# A nanobody against a Roseimicrobium DUF479 protein

The surface this nanobody covers on its target, a DUF479 domain-containing protein from Roseimicrobium, is mostly helical, with a loop at one edge. It mixes acidic side chains, arginines and a few nonpolar groups.

Target sequence: MNWLAHVHLSPPDVEFQLGNLLADVLRREPRGVMGPSFEAGRCCHAAIDRFTDTHPIVHRSKMRIIPSHRRYAGILVDMFYDHFLAKNWEQFHESTLRDFTRQFQAEATSRRHQLPEDGADLIEYLVREDRLYSYRKLDGIEAALQRMSLRLTARWKKTVRMQDAVAPVRLHGEEMEKDFLEFFPELMAYVASGEWWSARSARDAA

Starting nanobody: DVQLQASGGGSVQAGGSLRLSCVASQNILAFLFMGWYRQVPGSQRERVALIMDDTIMYAGSVEGRFTISRDNAKNSIYLQMNNLKPEDSAVYYCRAFDDGTYWGQGTQVTVSS

The two are predicted to dock like this:
Amino acid sequence: MNWLAHVHLSPPDVEFQLGNLLADVLRREPRGVMGPSFEAGRCCHAAIDRFTDTHPIVHRSKMRIIPSHRRYAGILVDMFYDHFLAKNWEQFHESTLRDFTRQFQAEATSRRHQLPEDGADLIEYLVREDRLYSYRKLDGIEAALQRMSLRLTARWKKTVRMQDAVAPVRLHGEEMEKDFLEFFPELMAYVASGEWWSARSARDAA
Amino acid sequence: DVQLQASGGGSVQAGGSLRLSCVASQNILAFLFMGWYRQVPGSQRERVALIMDDTIMYAGSVEGRFTISRDNAKNSIYLQMNNLKPEDSAVYYCRAFDDGTYWGQGTQVTVSS
């Protein structure tokens, strides 16, 4: 799952939400520097990724990616699933996508001076771009994939064009959307169960 | 393995201009972001300007006076600093981030009244 899903699957606690959202950017940050809610969010992030990466429905969605791009299927399905979450938002949250993303962005901004610089910079970037809200349209996903592809092309010295996988989803995305709609309730139930947090209280994850 | 070299600092009078340069040892398009930071002795580093994809961000205190730019062919970013003020005096550092952070050596900027 990508940034929007990690914020959605968190309780309404901005410290937890930031830990979940920023886990990858801050993976080298020592544990115990941030507060307990942030650390719980970081653990939740890893649990979400493990559950998602090993799930049969997610594997089915990865196999729908065009063969030329299947080695990027993990990144692509994560991005497309965040799009489908945004598109179907009213099924999964009581607030509108606009109100939810606006509230999170305001609360995250108020905490940015308490974050390591890499996390604070990513938050400011996401807010300026209205990035989480932009996932409601495949154009927003395509733009994000194009930027990621430019960076990977430069890093690997090999042409990467993940944005080319968007056209098949525009034409035939209904089956992957059905996969998402089957999968996401299972992920929500898993996160809410607290199994990933078995040494600690499940009530802290709600 | 990533090396960043910052240069172009110096002494100027208030109202003057300077141009800082930062040269990276690798293709700068590989980074998620690059930027300029400054530090006065005894204080934390503060962000001055950042490029992340097509987005440019400035500190409020420098907006309208400073301009960050990049030249991909030279693996470089620049900071054009106009209408310099004594409070702009600091050591300036360039930074790059991909999945780790990299800092350049500082370059001193001194603005006299």

Every structure and binding effect described here is predicted by computation, not measured. Numbering runs sequentially along each chain rather than by an antibody scheme. Residues numbered above 113 are always the target's; lower numbers are the binder's unless marked otherwise. Each variant is compared with the parent sequence, the best design up to that point.

## The helix carrying Arg151

Q: In the computational model, does Leu32Ala+Asp54Ser tighten or loosen the complex?

A: It loosens it greatly, leaving no reliable binding geometry. In the parent sequence, CDR1 Leu32 rests against Arg151, while CDR2 Asp54 only grazes Arg147. Alanine may be too short to cover the arginine's nonpolar stem, though either substitution could be responsible.

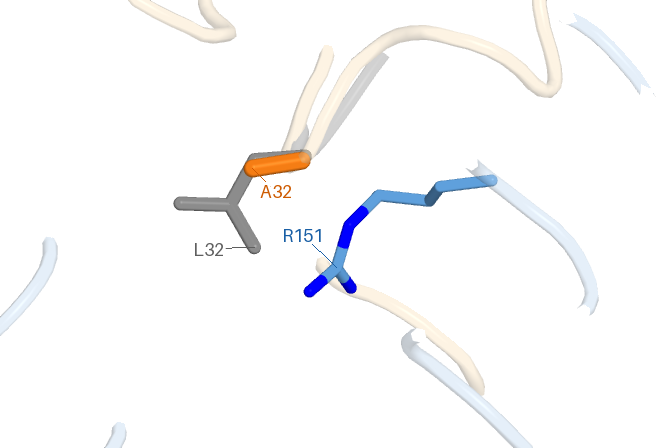
Leu32Ala beside target Arg151, with the old side chain gray, the new one orange and the target blue. Each close-up shows one of several predicted models, with close polar atoms joined by dashes; the description keeps to bonds found in a majority of the models.

Q: Can the Leu29Ile+Ala30Trp+Asp98Gln+Asp99Trp variant out-bind the parent sequence in the prediction?

A: No, it falls short. Ile29 and Trp30 add packing along this helix, but the backbone hydrogen bond from position 30 to Arg155 disappears. In CDR3, Asp98 and Asp99 give up salt bridges to Arg155 and target Arg27. The added bulk apparently cannot repay these losses.

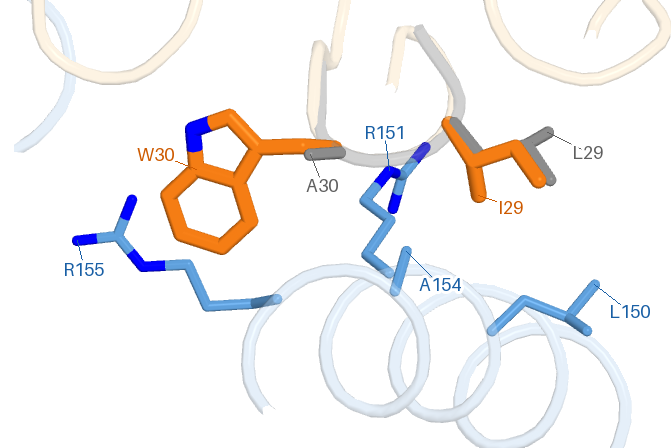
Ala30Trp and Leu29Ile with target Leu150, Arg151, Ala154 and Arg155.

## CDR2 at Tyr125 and CDR3 at the target's loop

Q: Is the binder predicted to bind better with Met52Ile+Asp53Glu?

A: Yes, better. Both positions lie in CDR2. Ile52 keeps methionine's contact with Tyr125 and adds Asp121. Glu53 retains the hydrogen bond to Tyr125 and salt bridge to Arg151, and gains a bridge to Arg131, plausibly because it is one carbon longer. The pair enters the parent sequence.

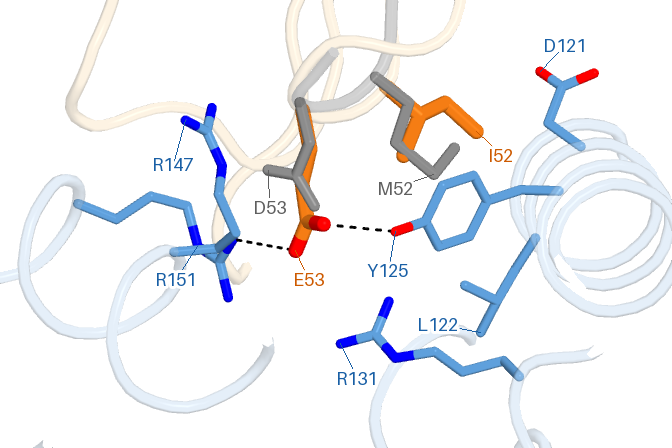
Asp53Glu and Met52Ile with target Asp121, Tyr125, Arg131 and Arg151.

Q: Tell me plainly whether Leu50Met+Thr55Ser+Phe97Gly+Thr101Leu helps or harms modelled binding.

A: It harms it badly, and the binder cannot be placed with confidence. Four contacting residues change together: Leu50 lies against Asp121, Thr55 hydrogen-bonds to Glu129, Phe97 covers target Val25 and Asp118, and Thr101 hydrogen-bonds to Asp118. No single culprit can be identified.

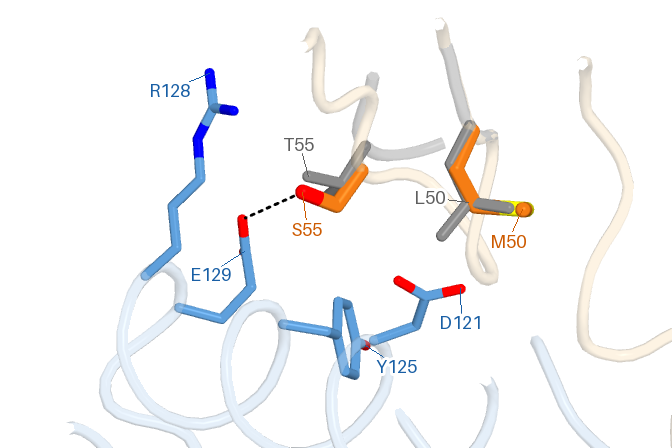
Thr55Ser and Leu50Met with target Asp121, Tyr125, Arg128 and Glu129.

Q: Does Leu32Val+Gly100Arg+Thr101Ser reduce the predicted affinity?

A: Yes, it seems to decrease. Val32 still meets Arg151, and Ser101 still bonds to Asp118. However, where CDR3 Gly100 only brushes target Arg28, Arg100 presses a positive charge against it. Repulsion is a likely contributor.

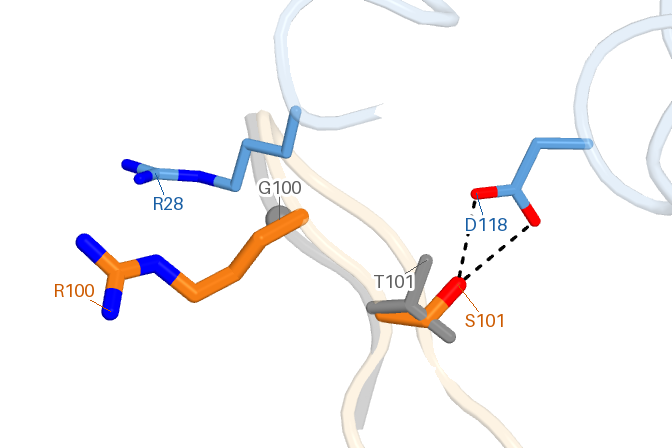
Thr101Ser and Gly100Arg with target Arg28 and Asp118.

Q: Does Leu29Ser+Glu53Ile tighten or loosen the modelled complex?

A: It loosens it sharply. Position 29 hardly touches the target in either form. Ile53 packs against Tyr125 and Arg147, but loses glutamate's hydrogen bond and both salt bridges. This arginine-rich site probably needs the carboxylate, although Ser29 could also disturb CDR1.

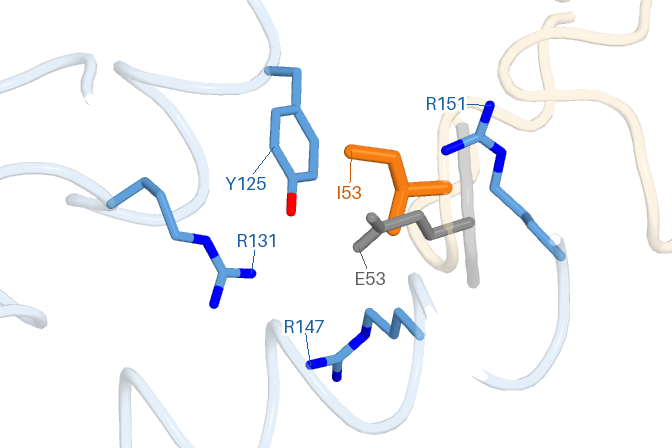
Glu53Ile with target Tyr125, Arg131, Arg147 and Arg151.

Q: Can Leu50Arg+Phe97Val+Asp99Glu+Gly100Pro be expected to out-bind the parent sequence?

A: No, it falls far short, with no dependable docked structure. Leu50's nonpolar contact with Asp121 is exchanged for a long, charged side chain, and Phe97 shrinks. Proline may also distort CDR3 beside position 99, whose backbone hydrogen-bonds to target Arg28 in the parent sequence.

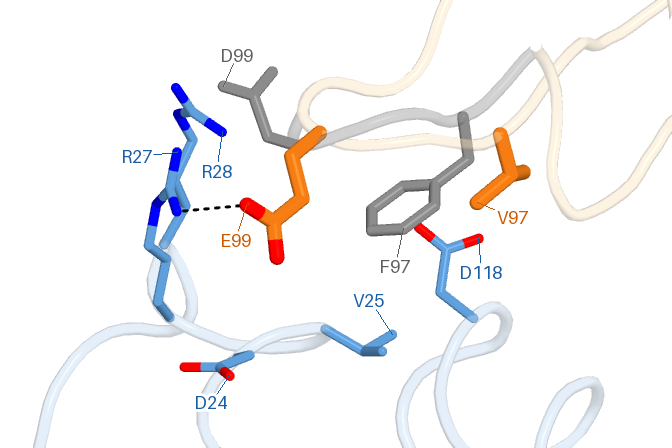
Asp99Glu and Phe97Val with target Val25, Arg27, Arg28 and Asp118.

## CDR1 and CDR3 around Asp118 and Arg151

Q: Does the modelled binder bind better with Phe33Val+Thr101Ser?

A: No, worse. CDR1 Phe33 leans on Asp118, whereas Val33 makes no consistent contact. Ser101 also lets the hydrogen bond to Asp118 lapse. Both changes thus withdraw from the same aspartate, which may explain the decline.

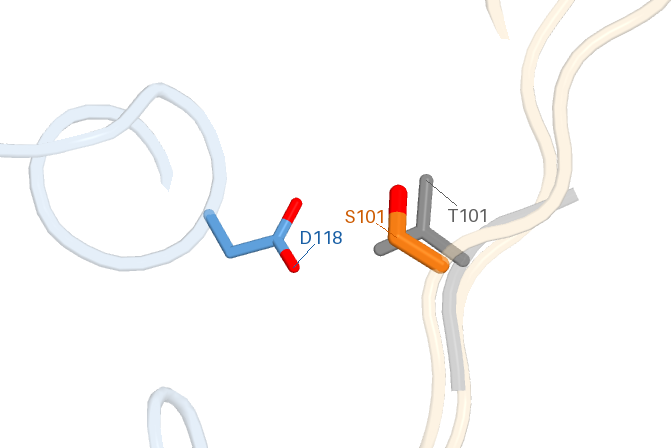
Thr101Ser beside target Asp118.

Q: Plainly, is Asn27Phe+Ala30Tyr+Leu32Tyr+Phe97Val predicted to help or harm binding?

A: It harms it severely; no credible arrangement emerges. The three CDR1 positions normally meet Arg151, Ala154 and Arg155, and three new rings may crowd that helix. Val97 simultaneously removes the ring over target Val25, so the cause stays uncertain.

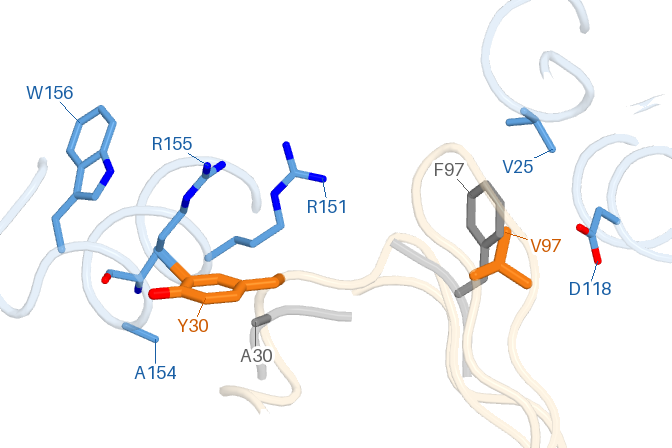
Ala30Tyr and Phe97Val with target Val25, Asp118, Ala154 and Arg155.

Q: Does Ala30Glu+Ile52Met+Phe97Tyr+Thr101Ser reduce the computed affinity?

A: No, it seems steady. Glu30 makes a backbone hydrogen bond to Arg155, Met52 adds Leu122, Tyr97 bonds to the backbone of target Val25, and Ser101 holds Asp118. Asn27, meanwhile, leaves Ala154. That methionine returns without evident cost hints that Glu53 drives the earlier gain. The parent sequence stays.

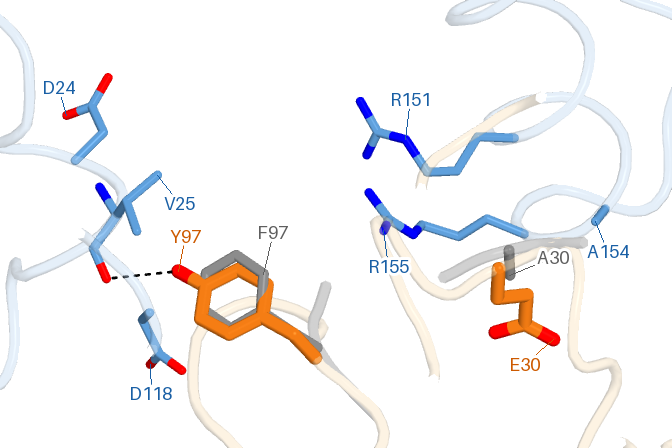
Ala30Glu and Phe97Tyr with target Val25, Asp118, Ala154 and Arg155.

Q: In the model, does Phe31Trp+Leu32Tyr+Asp98Gln+Asp99Ser tighten or loosen the complex?

A: It loosens it so much that the binder's position becomes uncertain. In the parent sequence, Phe31 and Asp98 make only glancing contacts, Leu32 meets Arg151, and Asp99's backbone holds target Arg28. Tyr32 now appears in two such collapses, but never alone.

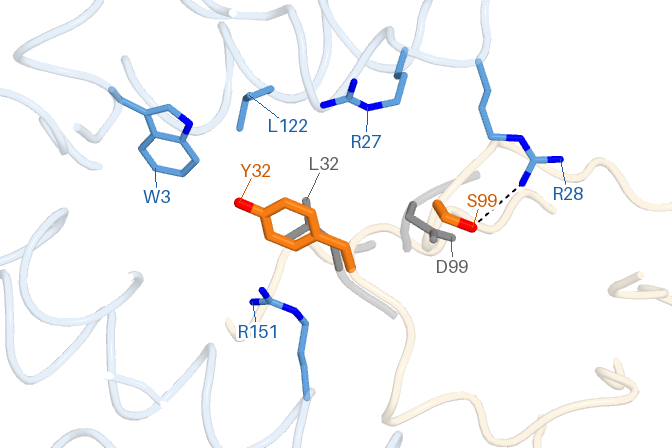
Leu32Tyr and Asp99Ser with target Arg27, Arg28, Leu122 and Arg151.

Q: Can the Phe31Trp+Leu32Phe+Phe97Tyr variant out-bind the parent sequence in the model?

A: No, it ties and is not adopted. Trp31 remains peripheral, Phe32 reaches Leu122 as well as Arg151, and Tyr97 again bonds to target Val25, while Asn27 loses Ala154. A ring therefore fits at 32, suggesting that any trouble with tyrosine comes from its hydroxyl.

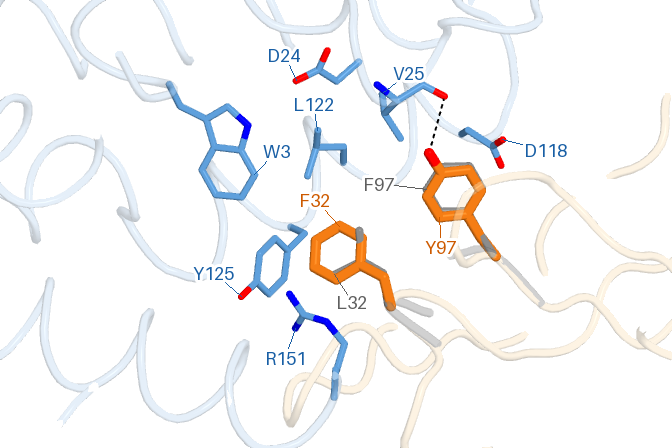
Phe97Tyr and Leu32Phe with target Val25, Asp118, Leu122 and Arg151.

Q: Is binding expected to be better with Leu32Phe+Phe33Lys+Asp98Asn?

A: Yes, better. Phe32 again spans Leu122 and Arg151, and Asn98 stays marginal. Lys33 replaces a ring against Asp118 with salt bridges to both Asp118 and Asp121. This charge match seems to outweigh the polar contacts that Tyr37, Arg95 and Thr101 lose with those aspartates. All three substitutions are carried forward.

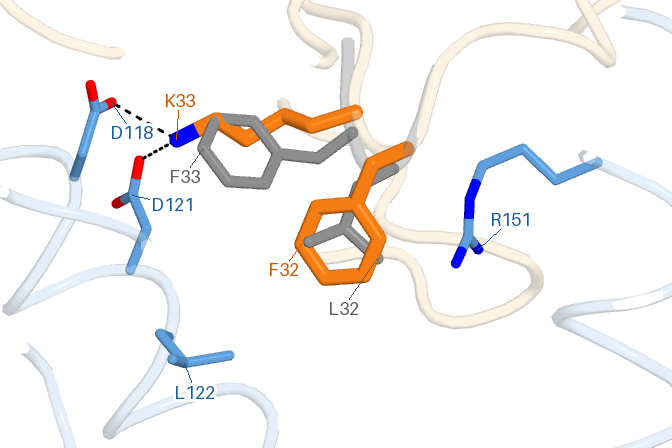
Phe33Lys and Leu32Phe with target Asp118, Asp121, Leu122 and Arg151.

Q: Tell me plainly whether Ala30Glu+Lys33Ile helps or harms predicted binding.

A: It harms it. Glu30 meets Ala154 and Arg155 as alanine does, but Ile33 forfeits both salt bridges and only skims Asp121. Tyr37 and Arg95 recover their bonds to Asp121, apparently without compensating. Since Glu30 appears earlier in a tie, losing lysine is the likelier cause.

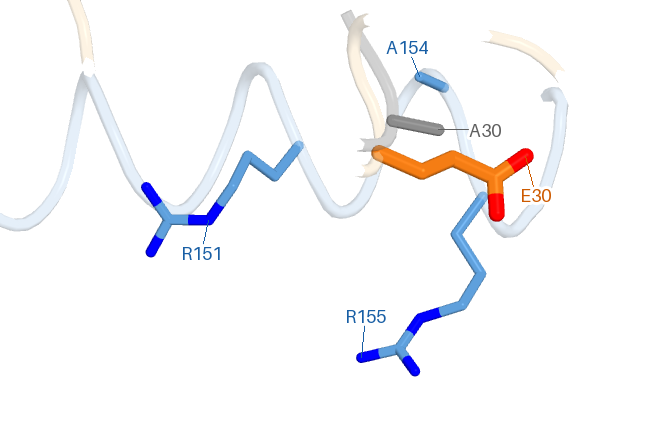
Ala30Glu with target Arg151, Ala154 and Arg155.

## The edge at Arg128

Q: Does Ala30Gln+Ile56Pro+Met57Leu+Phe97Ala reduce the modelled affinity?

A: No, it seems to increase, and this variant becomes the parent sequence. Gln30 keeps Ala154 and Arg155. In CDR2, Pro56 barely reaches Arg128, like isoleucine, and Leu57 preserves packing on Glu124 and Arg128. Ala97 lets go of the target, while Glu53 gains packing on Tyr125. These contacts do not really explain the gain; proline might stiffen CDR2.

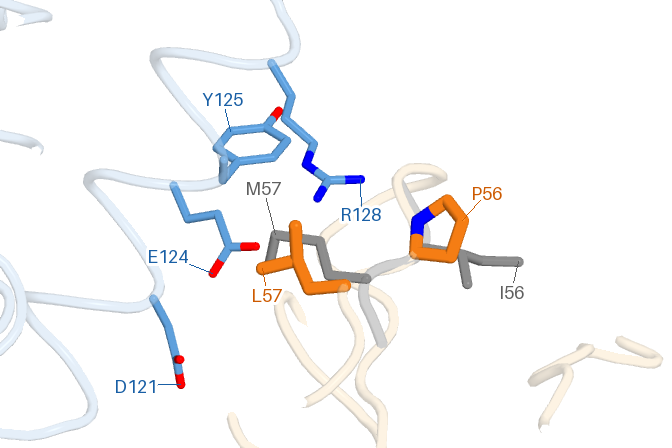
Met57Leu and Ile56Pro with target Glu124, Tyr125 and Arg128.

Q: Does Leu29Phe+Phe31Arg+Thr55Ala+Arg95Lys tighten or loosen the computed complex?

A: It loosens it greatly. Phe29 and Arg31 remain peripheral, Ala55 lacks the hydroxyl that bonds to Glu129, and Lys95 pairs with Glu117 instead of Asp118. Despite some new contacts elsewhere, Phe32 leaves Arg151 and Glu53 loses its hydrogen bond to Tyr125, suggesting a broadly shifted interface.

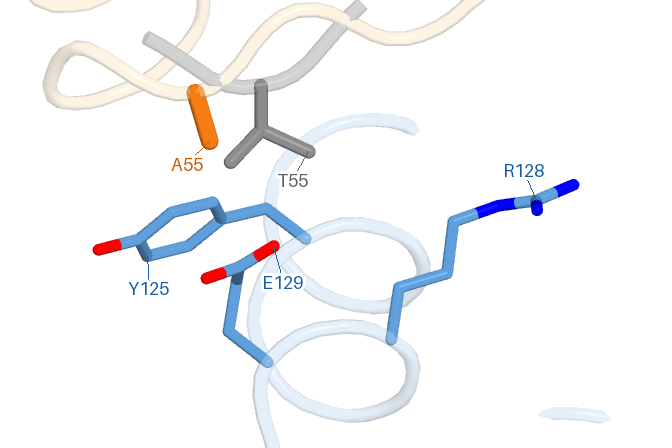
Thr55Ala with target Tyr125, Arg128 and Glu129.

## What this surface asks of a binder

The best design combines Ala30Gln, Leu32Phe, Phe33Lys, Met52Ile, Asp53Glu, Ile56Pro, Met57Leu, Phe97Ala and Asp98Asn. It is predicted to bind far better than the starting nanobody, with a confidently modelled interface.

Final sequence: DVQLQASGGGSVQAGGSLRLSCVASQNILQFFKMGWYRQVPGSQRERVALIIEDTPLYAGSVEGRFTISRDNAKNSIYLQMNNLKPEDSAVYYCRAANDGTYWGQGTQVTVSS

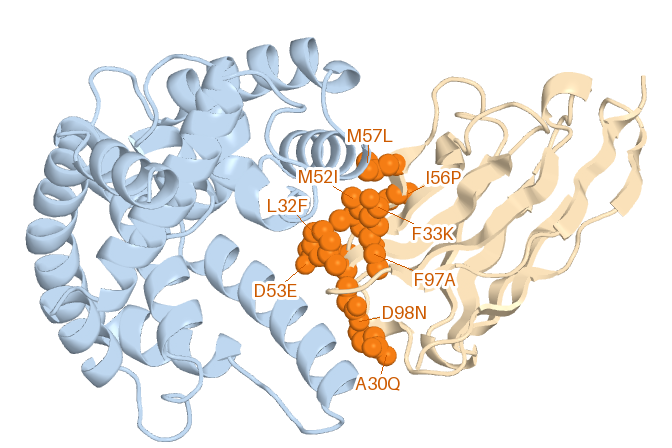
The final complex, with the target pale blue, the binder pale orange and side chains that differ from the start as orange spheres.

The predictions favor matching each charged patch with its opposite. Lys33 pairs with Asp118 and Asp121, supported by Arg95 and framework Arg47, which also reaches Glu124. Glu53 bridges Arg131 and Arg151 while hydrogen-bonding to Tyr125.

Around these anchors, they favor leucine or phenylalanine at 32, aliphatic side chains at 50, 52 and 57, threonine at 55 to bond with Glu129, and Asp99 near target Arg28 and Arg155. Position 30 accepts several side chains, and 97 need not be aromatic.

The predictions argue against a nonpolar residue at 53, valine or isoleucine at 33, positive charge at 100, alanine or tyrosine at 32, and several new rings in CDR1 at once. Because every variant combines substitutions, each of these preferences remains an inference.